# Exploring an antibody interface with an NTF2 family protein

The target was a nuclear transport factor 2 (NTF2) family protein from Streptomycetaceae: MTFTPVQVVERLRAAMEVKDRAAFVDEFAADGVYELPFSLAGAPSRFEGIDAIRALLVRDSPMSNVMEFHRVSAQVHQSTDPETVTVEFTVEGKNTTSGEPFSFLSSVGVIRVVDGRIKHYRDYPSVLRGAQVAGMLKPYAESLAK

The starting binder was an antibody Fv, with heavy and light variable domains: VH: QVQLTESGPGLVAPSQSLSITCTVSGFSLKDYKVHWVRQPPGKGLEWLVVIDENDNKNYNSALKSRLSISKDNSKSQVFLKMNSLQTDDTAMYYCARSKAFNYWGQGTTLTVSS VL: DIELTQSPATLSVTPGDSVSLSCRASQSVRKLLHWYQQKSHESPRLLIKYASLLESGIPSRFSGSGSGTDFTLSINSVETEDFGMYFCQQSGGDPRTFGGGTKLEIK

A model of the two together, with the target as the first chain:
Amino acid sequence: MTFTPVQVVERLRAAMEVKDRAAFVDEFAADGVYELPFSLAGAPSRFEGIDAIRALLVRDSPMSNVMEFHRVSAQVHQSTDPETVTVEFTVEGKNTTSGEPFSFLSSVGVIRVVDGRIKHYRDYPSVLRGAQVAGMLKPYAESLAK
Amino acid sequence: QVQLTESGPGLVAPSQSLSITCTVSGFSLKDYKVHWVRQPPGKGLEWLVVIDENDNKNYNSALKSRLSISKDNSKSQVFLKMNSLQTDDTAMYYCARSKAFNYWGQGTTLTVSS
Amino acid sequence: DIELTQSPATLSVTPGDSVSLSCRASQSVRKLLHWYQQKSHESPRLLIKYASLLESGIPSRFSGSGSGTDFTLSINSVETEDFGMYFCQQSGGDPRTFGGGTKLEIK
């Protein structure tokens, strides 16, 4: 059975909700590409092949470690290309350090799926809102000023 | 292609120690958790222990005093040691990958008998 | 420990029948519940992860549902290769635990 793009997004949503980063990466084709088009100039923005993608995404992050996820929801938009969808992911949960709840649009993704695997994922994360929710907006802003 | 393969001694006397190895291929131990699970003959499955991507370990509390787990990322091997074996430790021993055990080895049989 | 109770213990059916297998947890595991098939002298095979996500390569006649404490594995139109043991397993609390299993056998 070959998963459709919408079905692949549901699999991504579920993996995000339980923070199973390995399951998230396993949805990529071996030659898949992950991009961060809104990266600052000079920062890495394109990761080719599942090994590079795994090295990037499976690692713990300071922001993610203080966010407890309770629900991830996905709004999916079908493109005119049947292989491509756009998704808006919303994350609900709480900051484990402050105890404060959060609910925010965490990212937009443009995802092309071929033969049930992700061939191309352009990821547009809400970096400032994520930093704010994690209580790390000030150190993040300071790092950008350098 | 993802593979896990267990190897062990087969037959061990009571009170001795078990040492079994899970050799993996098709993935890196830096990226995935590996679990040990056992199944006594004709019985259900019992989870033993996990070692995660960052070398953190979590043991089944009923067996914690007798178990240790380690790994060697460069050799793609995970090691399970169990001390003070008794006859009721006779079982098939499996290693398995990830949070939902999507890949399992074929298992290695341990018989604890005099 | 979180106890998983599977019912029925044995389910006798004719190929072509549709069946449901139950798994009940002693406390909430949210959606962190997985289903495995095990045939004689074989390793377990993951069917459903996170309550409802079909594993790649598993036939679409298998489906899962539930959240919290009550979970169901459904098989639409049982085929002869489906006979064997079925186990649920939770990863919502430590230690991870398995249910006692349901044997699916030919009538």

The site lay mainly on the target's helices, where small nonpolar residues such as Ala14, Val18 and Ala22 sat among the charged Arg11, Asp20, Asp26 and Arg54. The light chain covered target Arg11, Ala14, Val18 and Asp20, while the heavy chain shared the last two and reached across to Ala22, Asp26 and Arg54.

Binder residues are labelled heavy or light and numbered sequentially along each chain, not by an antibody convention. All structures and mutation effects were computational predictions, not measurements.

## 1. Heavy D31T

Heavy Asp31, in CDR-H1, rested against target Arg54. Replacing it with threonine had a negative predicted effect, and the antibody could no longer be placed reliably. Losing a negative charge beside the arginine may have contributed.

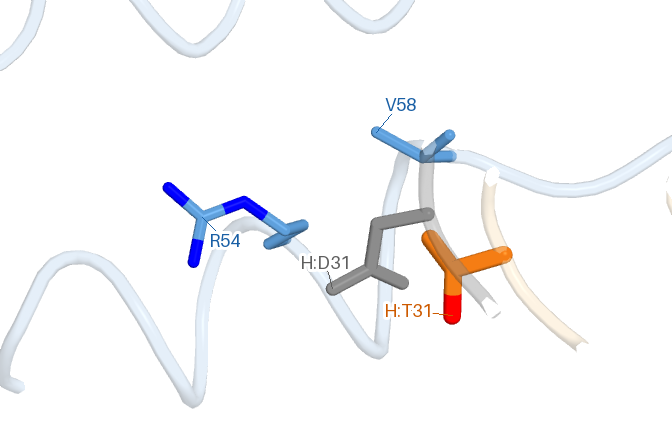
Heavy D31T, with the old side chain in gray, the new one in orange, and target Arg54 and Val58 in blue. In every panel, a dashed line is a polar contact in that particular model; only those that persist from model to model count as bonds in the text.

## 2. Light L54F

Light Leu54, in CDR-L2, made a hydrogen bond to target Arg11 through its backbone. With phenylalanine there, the predicted effect was neutral, and the starting design remained the running best. The bond survived, as a backbone interaction often can, although heavy Tyr32 lost its contacts with target Arg54.

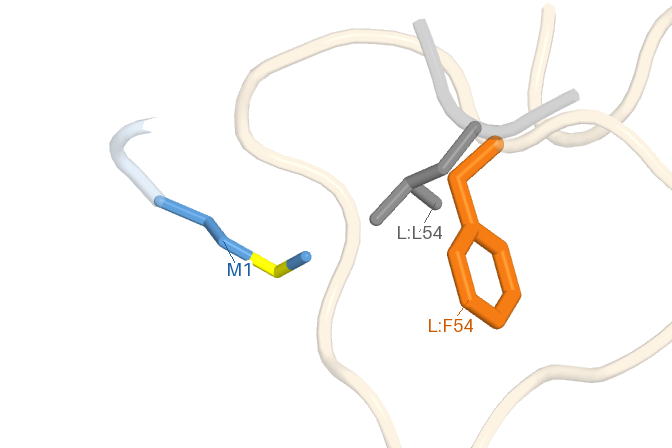
Light L54F with target Met1.

## 3. Light S56L

Light Ser56, also in CDR-L2, only grazed target Phe3, Arg11 and Arg117. The predicted effect of leucine was positive, making this mutant the running best. Light Leu56 settled against target Phe3, suggesting that a larger nonpolar side chain could use a surface serine had left mostly uncovered.

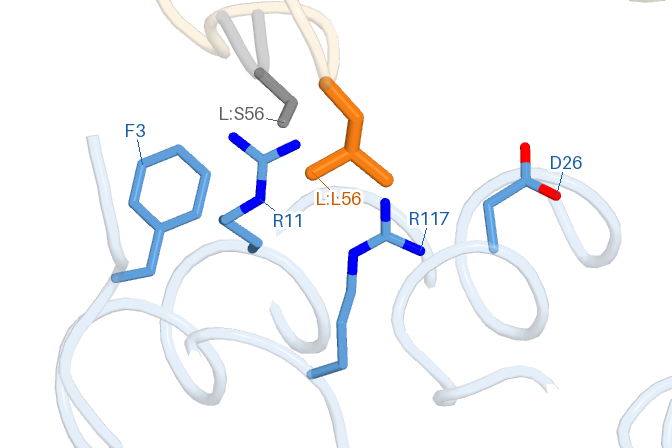
Light S56L with target Phe3, Arg11, Asp26 and Arg117.

## 4. Light E55D

Neighbouring light Glu55 made only glancing contact with target Arg11. Aspartate kept the charge while removing one methylene group, and its predicted effect was strongly negative. No dependable binding pose emerged. Such a marginal contact did not explain the loss, though glutamate may have helped support CDR-L2.

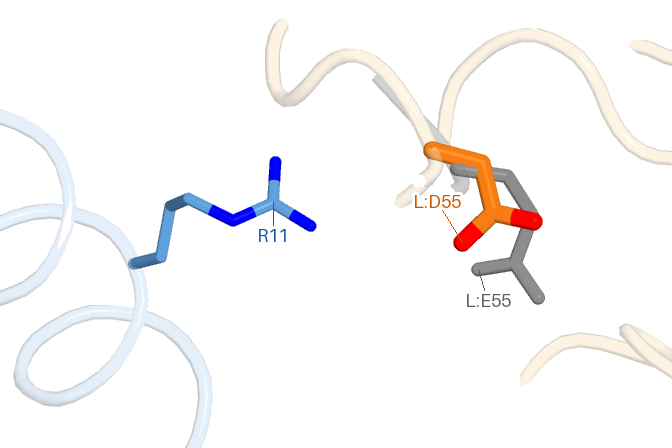
Light E55D with target Arg11.

## 5. Light Y50W

Light Tyr50, in CDR-L2, lay against target Val18 and Asp20 and hydrogen-bonded to the latter. Substituting tryptophan produced a strongly negative predicted effect and left the antibody's placement uncertain. The larger ring system lacks tyrosine's hydroxyl, so it may have both crowded the surface and forfeited the bond.

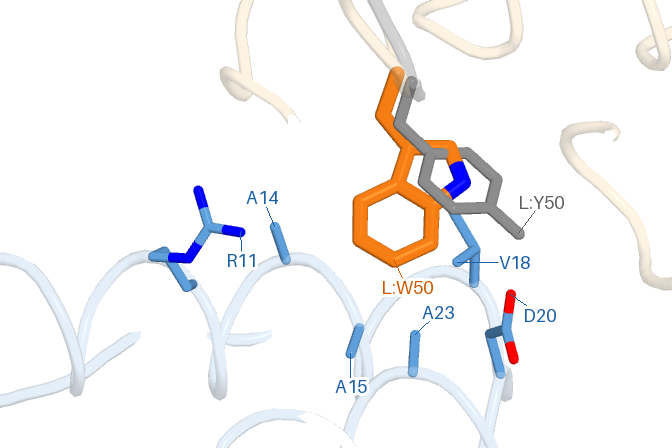
Light Y50W with target Arg11, Ala14, Ala15, Val18, Asp20 and Ala23.

## 6. Light L32Y

In CDR-L1, light Leu32 leaned on target Val18. Changing it to tyrosine was neutral in predicted effect, and leucine was retained. The ring touched the same valine without finding new partners, while heavy Lys99 lost its hydrogen bond to that valine's backbone.

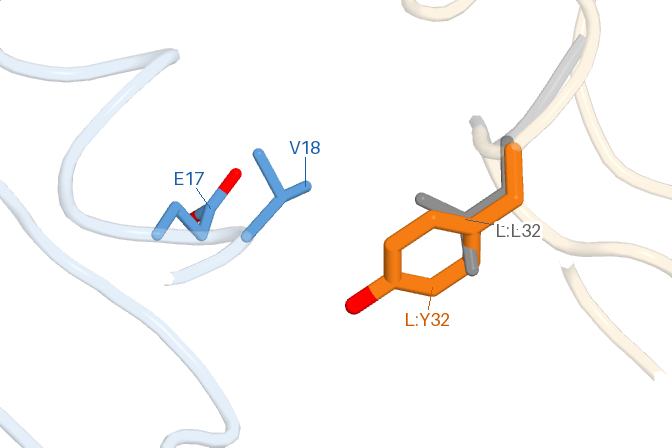
Light L32Y with target Glu17 and Val18.

## 7. Light L56I

Light Leu56, which contacted target Phe3, became its isomer isoleucine. The predicted effect was neutral, leaving the running best unchanged. Isoleucine still reached target Phe3, so the exact branching seemed to matter little. The bond from heavy Lys99 to the target Val18 backbone again disappeared.

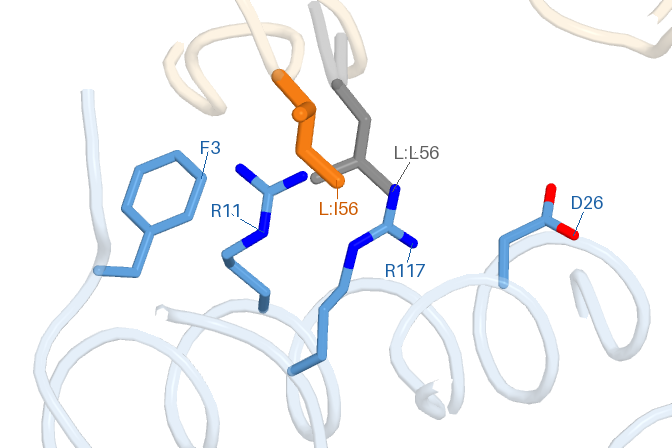
Light L56I with target Phe3, Arg11, Asp26 and Arg117.

## 8. Light Y50V

This mutant put valine in place of light Tyr50, the partner of target Val18 and Asp20. A strongly negative predicted effect followed, with no trustworthy pose. Valine's side chain is short and cannot hydrogen-bond. Since larger and smaller replacements both fared badly, tyrosine's combination of reach and hydroxyl probably mattered.

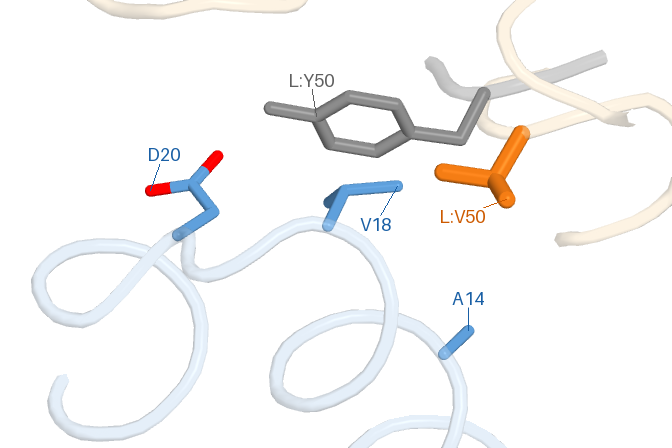
Light Y50V with target Ala14, Val18 and Asp20.

## 9. Light L32T/L54F

Light Leu32, against target Val18, became threonine, and light Leu54, backbone-bonded to target Arg11, became phenylalanine. Together they had a negative predicted effect.

Both interactions persisted, and light Phe54 also reached target Phe3. A salt bridge between heavy Arg97 and target Asp26, present at the start but missing from the running best, reappeared. These contacts did not explain the decline, although polar threonine may have been a poorer partner for valine.

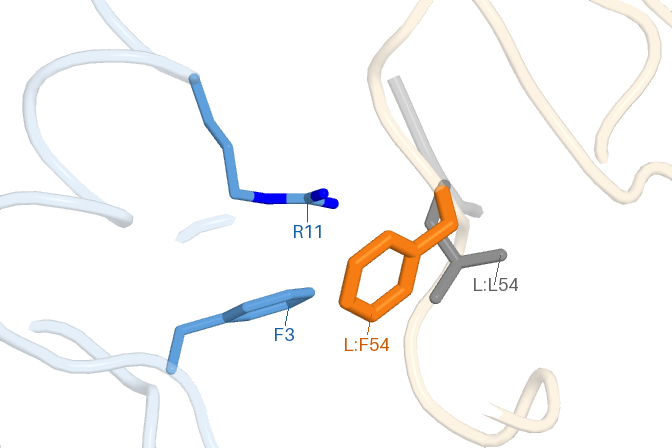
Light L54F with target Phe3 and Arg11.

## 10. Heavy S98L

Heavy Ser98, in CDR-H3, had no consistent contact with the target. For leucine, the predicted effect was strongly negative, and the complex could not be modelled with confidence. No lost target contact at this position accounted for that; perhaps the added bulk disturbed the loop.

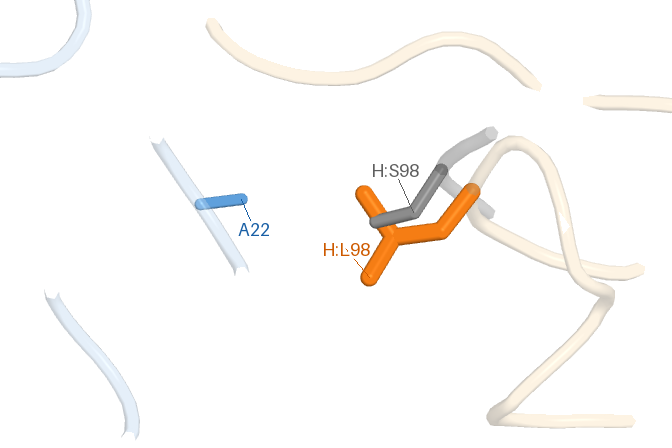
Heavy S98L with target Ala22.

## 11. Light L56Y

Light Leu56, still resting on target Phe3, was changed to tyrosine. The predicted effect was strongly positive, and this mutant became the running best.

Light Tyr56 nestled among target Phe3, Arg11, Glu27 and Arg117, hydrogen-bonding to Glu27 and the backbone of Gly116. Elsewhere, target Asp26 regained its hydrogen bond with heavy Tyr32 and its salt bridge with heavy Arg97. Tyrosine probably suited this mixed patch because its ring supplied nonpolar surface while its hydroxyl could engage polar groups, something neither leucine nor isoleucine offered.

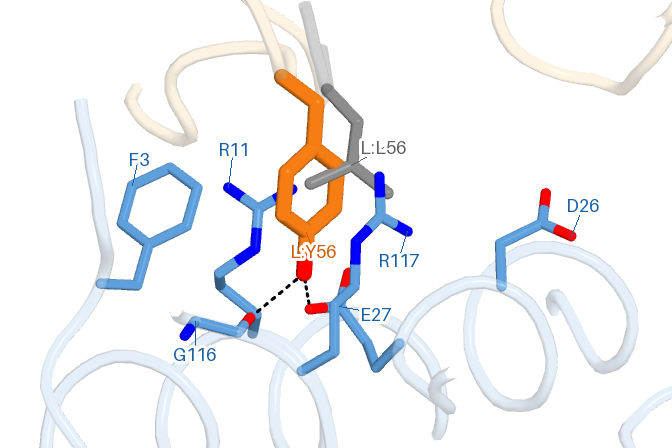
Light L56Y with target Phe3, Arg11, Asp26, Glu27, Gly116 and Arg117.

## 12. Heavy D31Y/N102D

Heavy Asp31, beside target Arg54, became tyrosine, and heavy Asn102 in CDR-H3, which just brushed target Asp26, became aspartate. The pair was positive in predicted effect and was carried forward.

Heavy Tyr31 spread across target Arg54, Ala55 and Val58, whereas heavy Asp102 put a negative charge near the equally negative target Asp26. Broader packing may have outweighed that repulsion, but neither mutation was tested alone. An acid was evidently dispensable at heavy 31, where tyrosine perhaps compensated with a reach that threonine lacked.

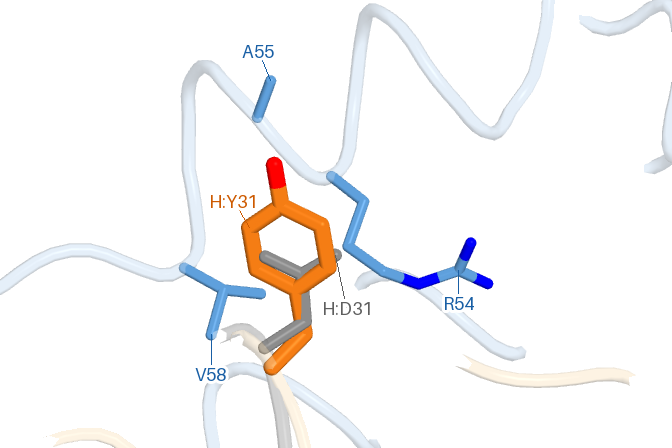
Heavy D31Y with target Arg54, Ala55 and Val58.

## 13. Heavy Y32N and light L54M

Heavy Tyr32, in CDR-H1, contacted target Ala22, Asp26 and Arg54, hydrogen-bonding to the last two. Light Leu54 by now touched target Met1 as well as bonding to Arg11. Changing them to asparagine and methionine, respectively, had a strongly negative predicted effect.

Heavy Asn32 made no lasting target contact, and light Met54 kept only the backbone bond. Losing the tyrosine's bridge between two stretches of the target was the likelier cause, though the mutations were not separated.

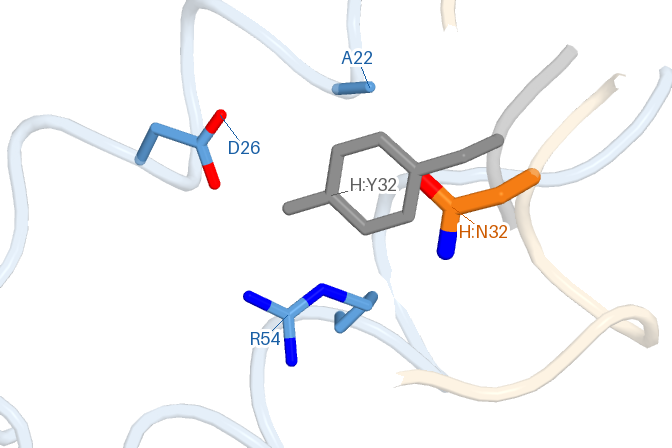
Heavy Y32N with target Ala22, Asp26 and Arg54.

## 14. Light R30L/L32M/L54D/Y56N

Four light residues changed together. In CDR-L1, Arg30 had skimmed target Phe69 and His70, and Leu32 had touched target Val18. In CDR-L2, Leu54 had contacted target Met1 and Arg11, and Tyr56 had filled the patch around target Phe3 and Glu27. The combined predicted effect was strongly negative.

Light Met32 kept its valine contact and light Asp54 its backbone bond, but light Leu30 found no steady partner. Light Asn56 scarcely reached the target and made neither of tyrosine's hydrogen bonds, plausibly a major part of the loss. Heavy Tyr32 also stopped packing against target Asp26.

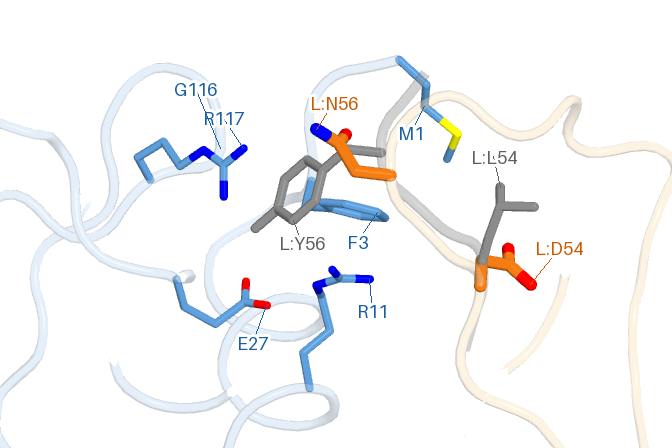
Light Y56N/L54D with target Met1, Phe3, Arg11, Glu27, Gly116 and Arg117.

## 15. Heavy E53D and light R30L/Y50A/Y56Q

Heavy Glu53, in CDR-H2, lay at the fringe of target Val58, much as light Arg30 did at target Phe69 and His70. Light Tyr50 and Tyr56 both packed against the target, bonding to its Asp20 and Glu27, respectively. Mutating all four gave a strongly negative predicted effect and no reliable pose. Removal of both tyrosines was a reasonable suspect, given the earlier single substitutions at light 50, but individual contributions could not be resolved.

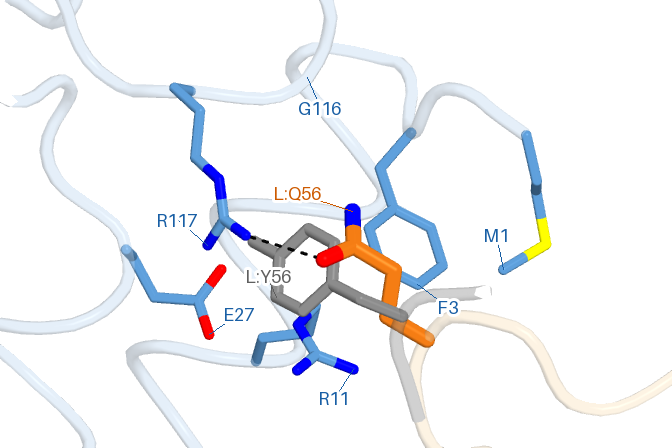
Light Y56Q with target Met1, Phe3, Arg11, Glu27, Gly116 and Arg117.

## 16. Heavy V34A/K99L and light K31Q/L53I

Heavy Val34 in CDR-H1 and light Lys31 in CDR-L1 had no regular target partners. Heavy Lys99, in CDR-H3, lay against target Asp20 and bonded to the Val18 backbone, while light Leu53, in CDR-L2, touched target Arg11 and Ala14. The predicted effect of the four mutations was positive, giving a new running best.

Light Gln31 hydrogen-bonded to target Glu17 and packed against it and Val18. Light Ile53 added target Glu10 to its contacts, and light Tyr50 gained target Ala14 and Ala15. Heavy Leu99 stayed against target Asp20 but lost the backbone bond, and heavy Ala34 still had no steady contact. A closer fit along this helix may explain the gain, though no single mutation could be credited.

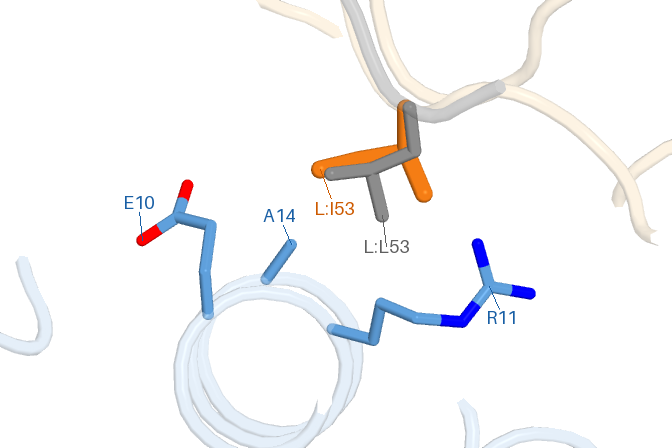
Light L53I with target Glu10, Arg11 and Ala14.

## The resulting design

The best design overall was mutant 16, carrying heavy D31Y/V34A/K99L/N102D and light K31Q/L53I/S56Y relative to the start: VH: QVQLTESGPGLVAPSQSLSITCTVSGFSLKYYKAHWVRQPPGKGLEWLVVIDENDNKNYNSALKSRLSISKDNSKSQVFLKMNSLQTDDTAMYYCARSLAFDYWGQGTTLTVSS VL: DIELTQSPATLSVTPGDSVSLSCRASQSVRQLLHWYQQKSHESPRLLIKYASILEYGIPSRFSGSGSGTDFTLSINSVETEDFGMYFCQQSGGDPRTFGGGTKLEIK

Their combined predicted effect was strongly positive, and the interface was modelled with confidence. It also included hydrogen bonds from heavy Asn54 to target Asp60 and from light Arg30 to the backbone of target Phe69.

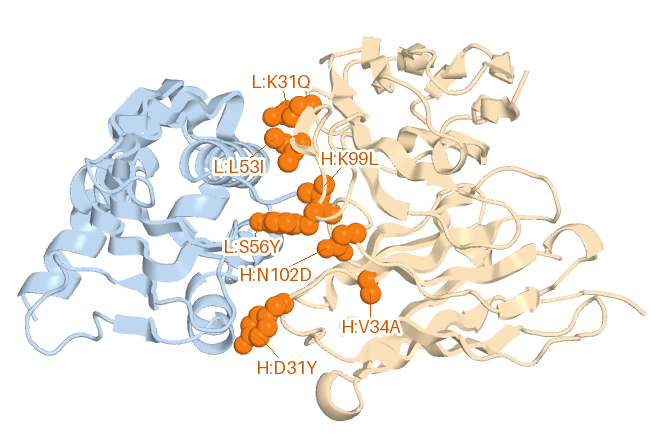
The final complex, with the target in pale blue, the binder in pale orange and side chains that differ from the start as orange spheres.

## What this target wants from a binder

The predictions favored tyrosines that could pack and hydrogen-bond at once. Light Tyr50 served target Val18 and Asp20, and light Tyr56 served the patch formed by target Phe3, Arg11, Glu27, Gly116 and Arg117. Heavy Tyr32 appeared to play a similar role between target Asp26 and Arg54, alongside the salt bridge from heavy Arg97 to that aspartate.

Around this core, the favored design had an aromatic ring at heavy 31 over target Arg54, Ala55 and Val58, a glutamine at light 31 for target Glu17, and aliphatic side chains at light 53 and heavy 99. These were supported only in combination. Light 32 accepted leucine or tyrosine against target Val18, and light 54 kept its backbone bond to target Arg11 with varied side chains.

The predictions argued against replacing the core tyrosines, putting threonine at heavy 31, shortening light Glu55 or enlarging heavy Ser98 to leucine. Those last two positions had little or no contact with the target, yet changing them carried a large predicted cost.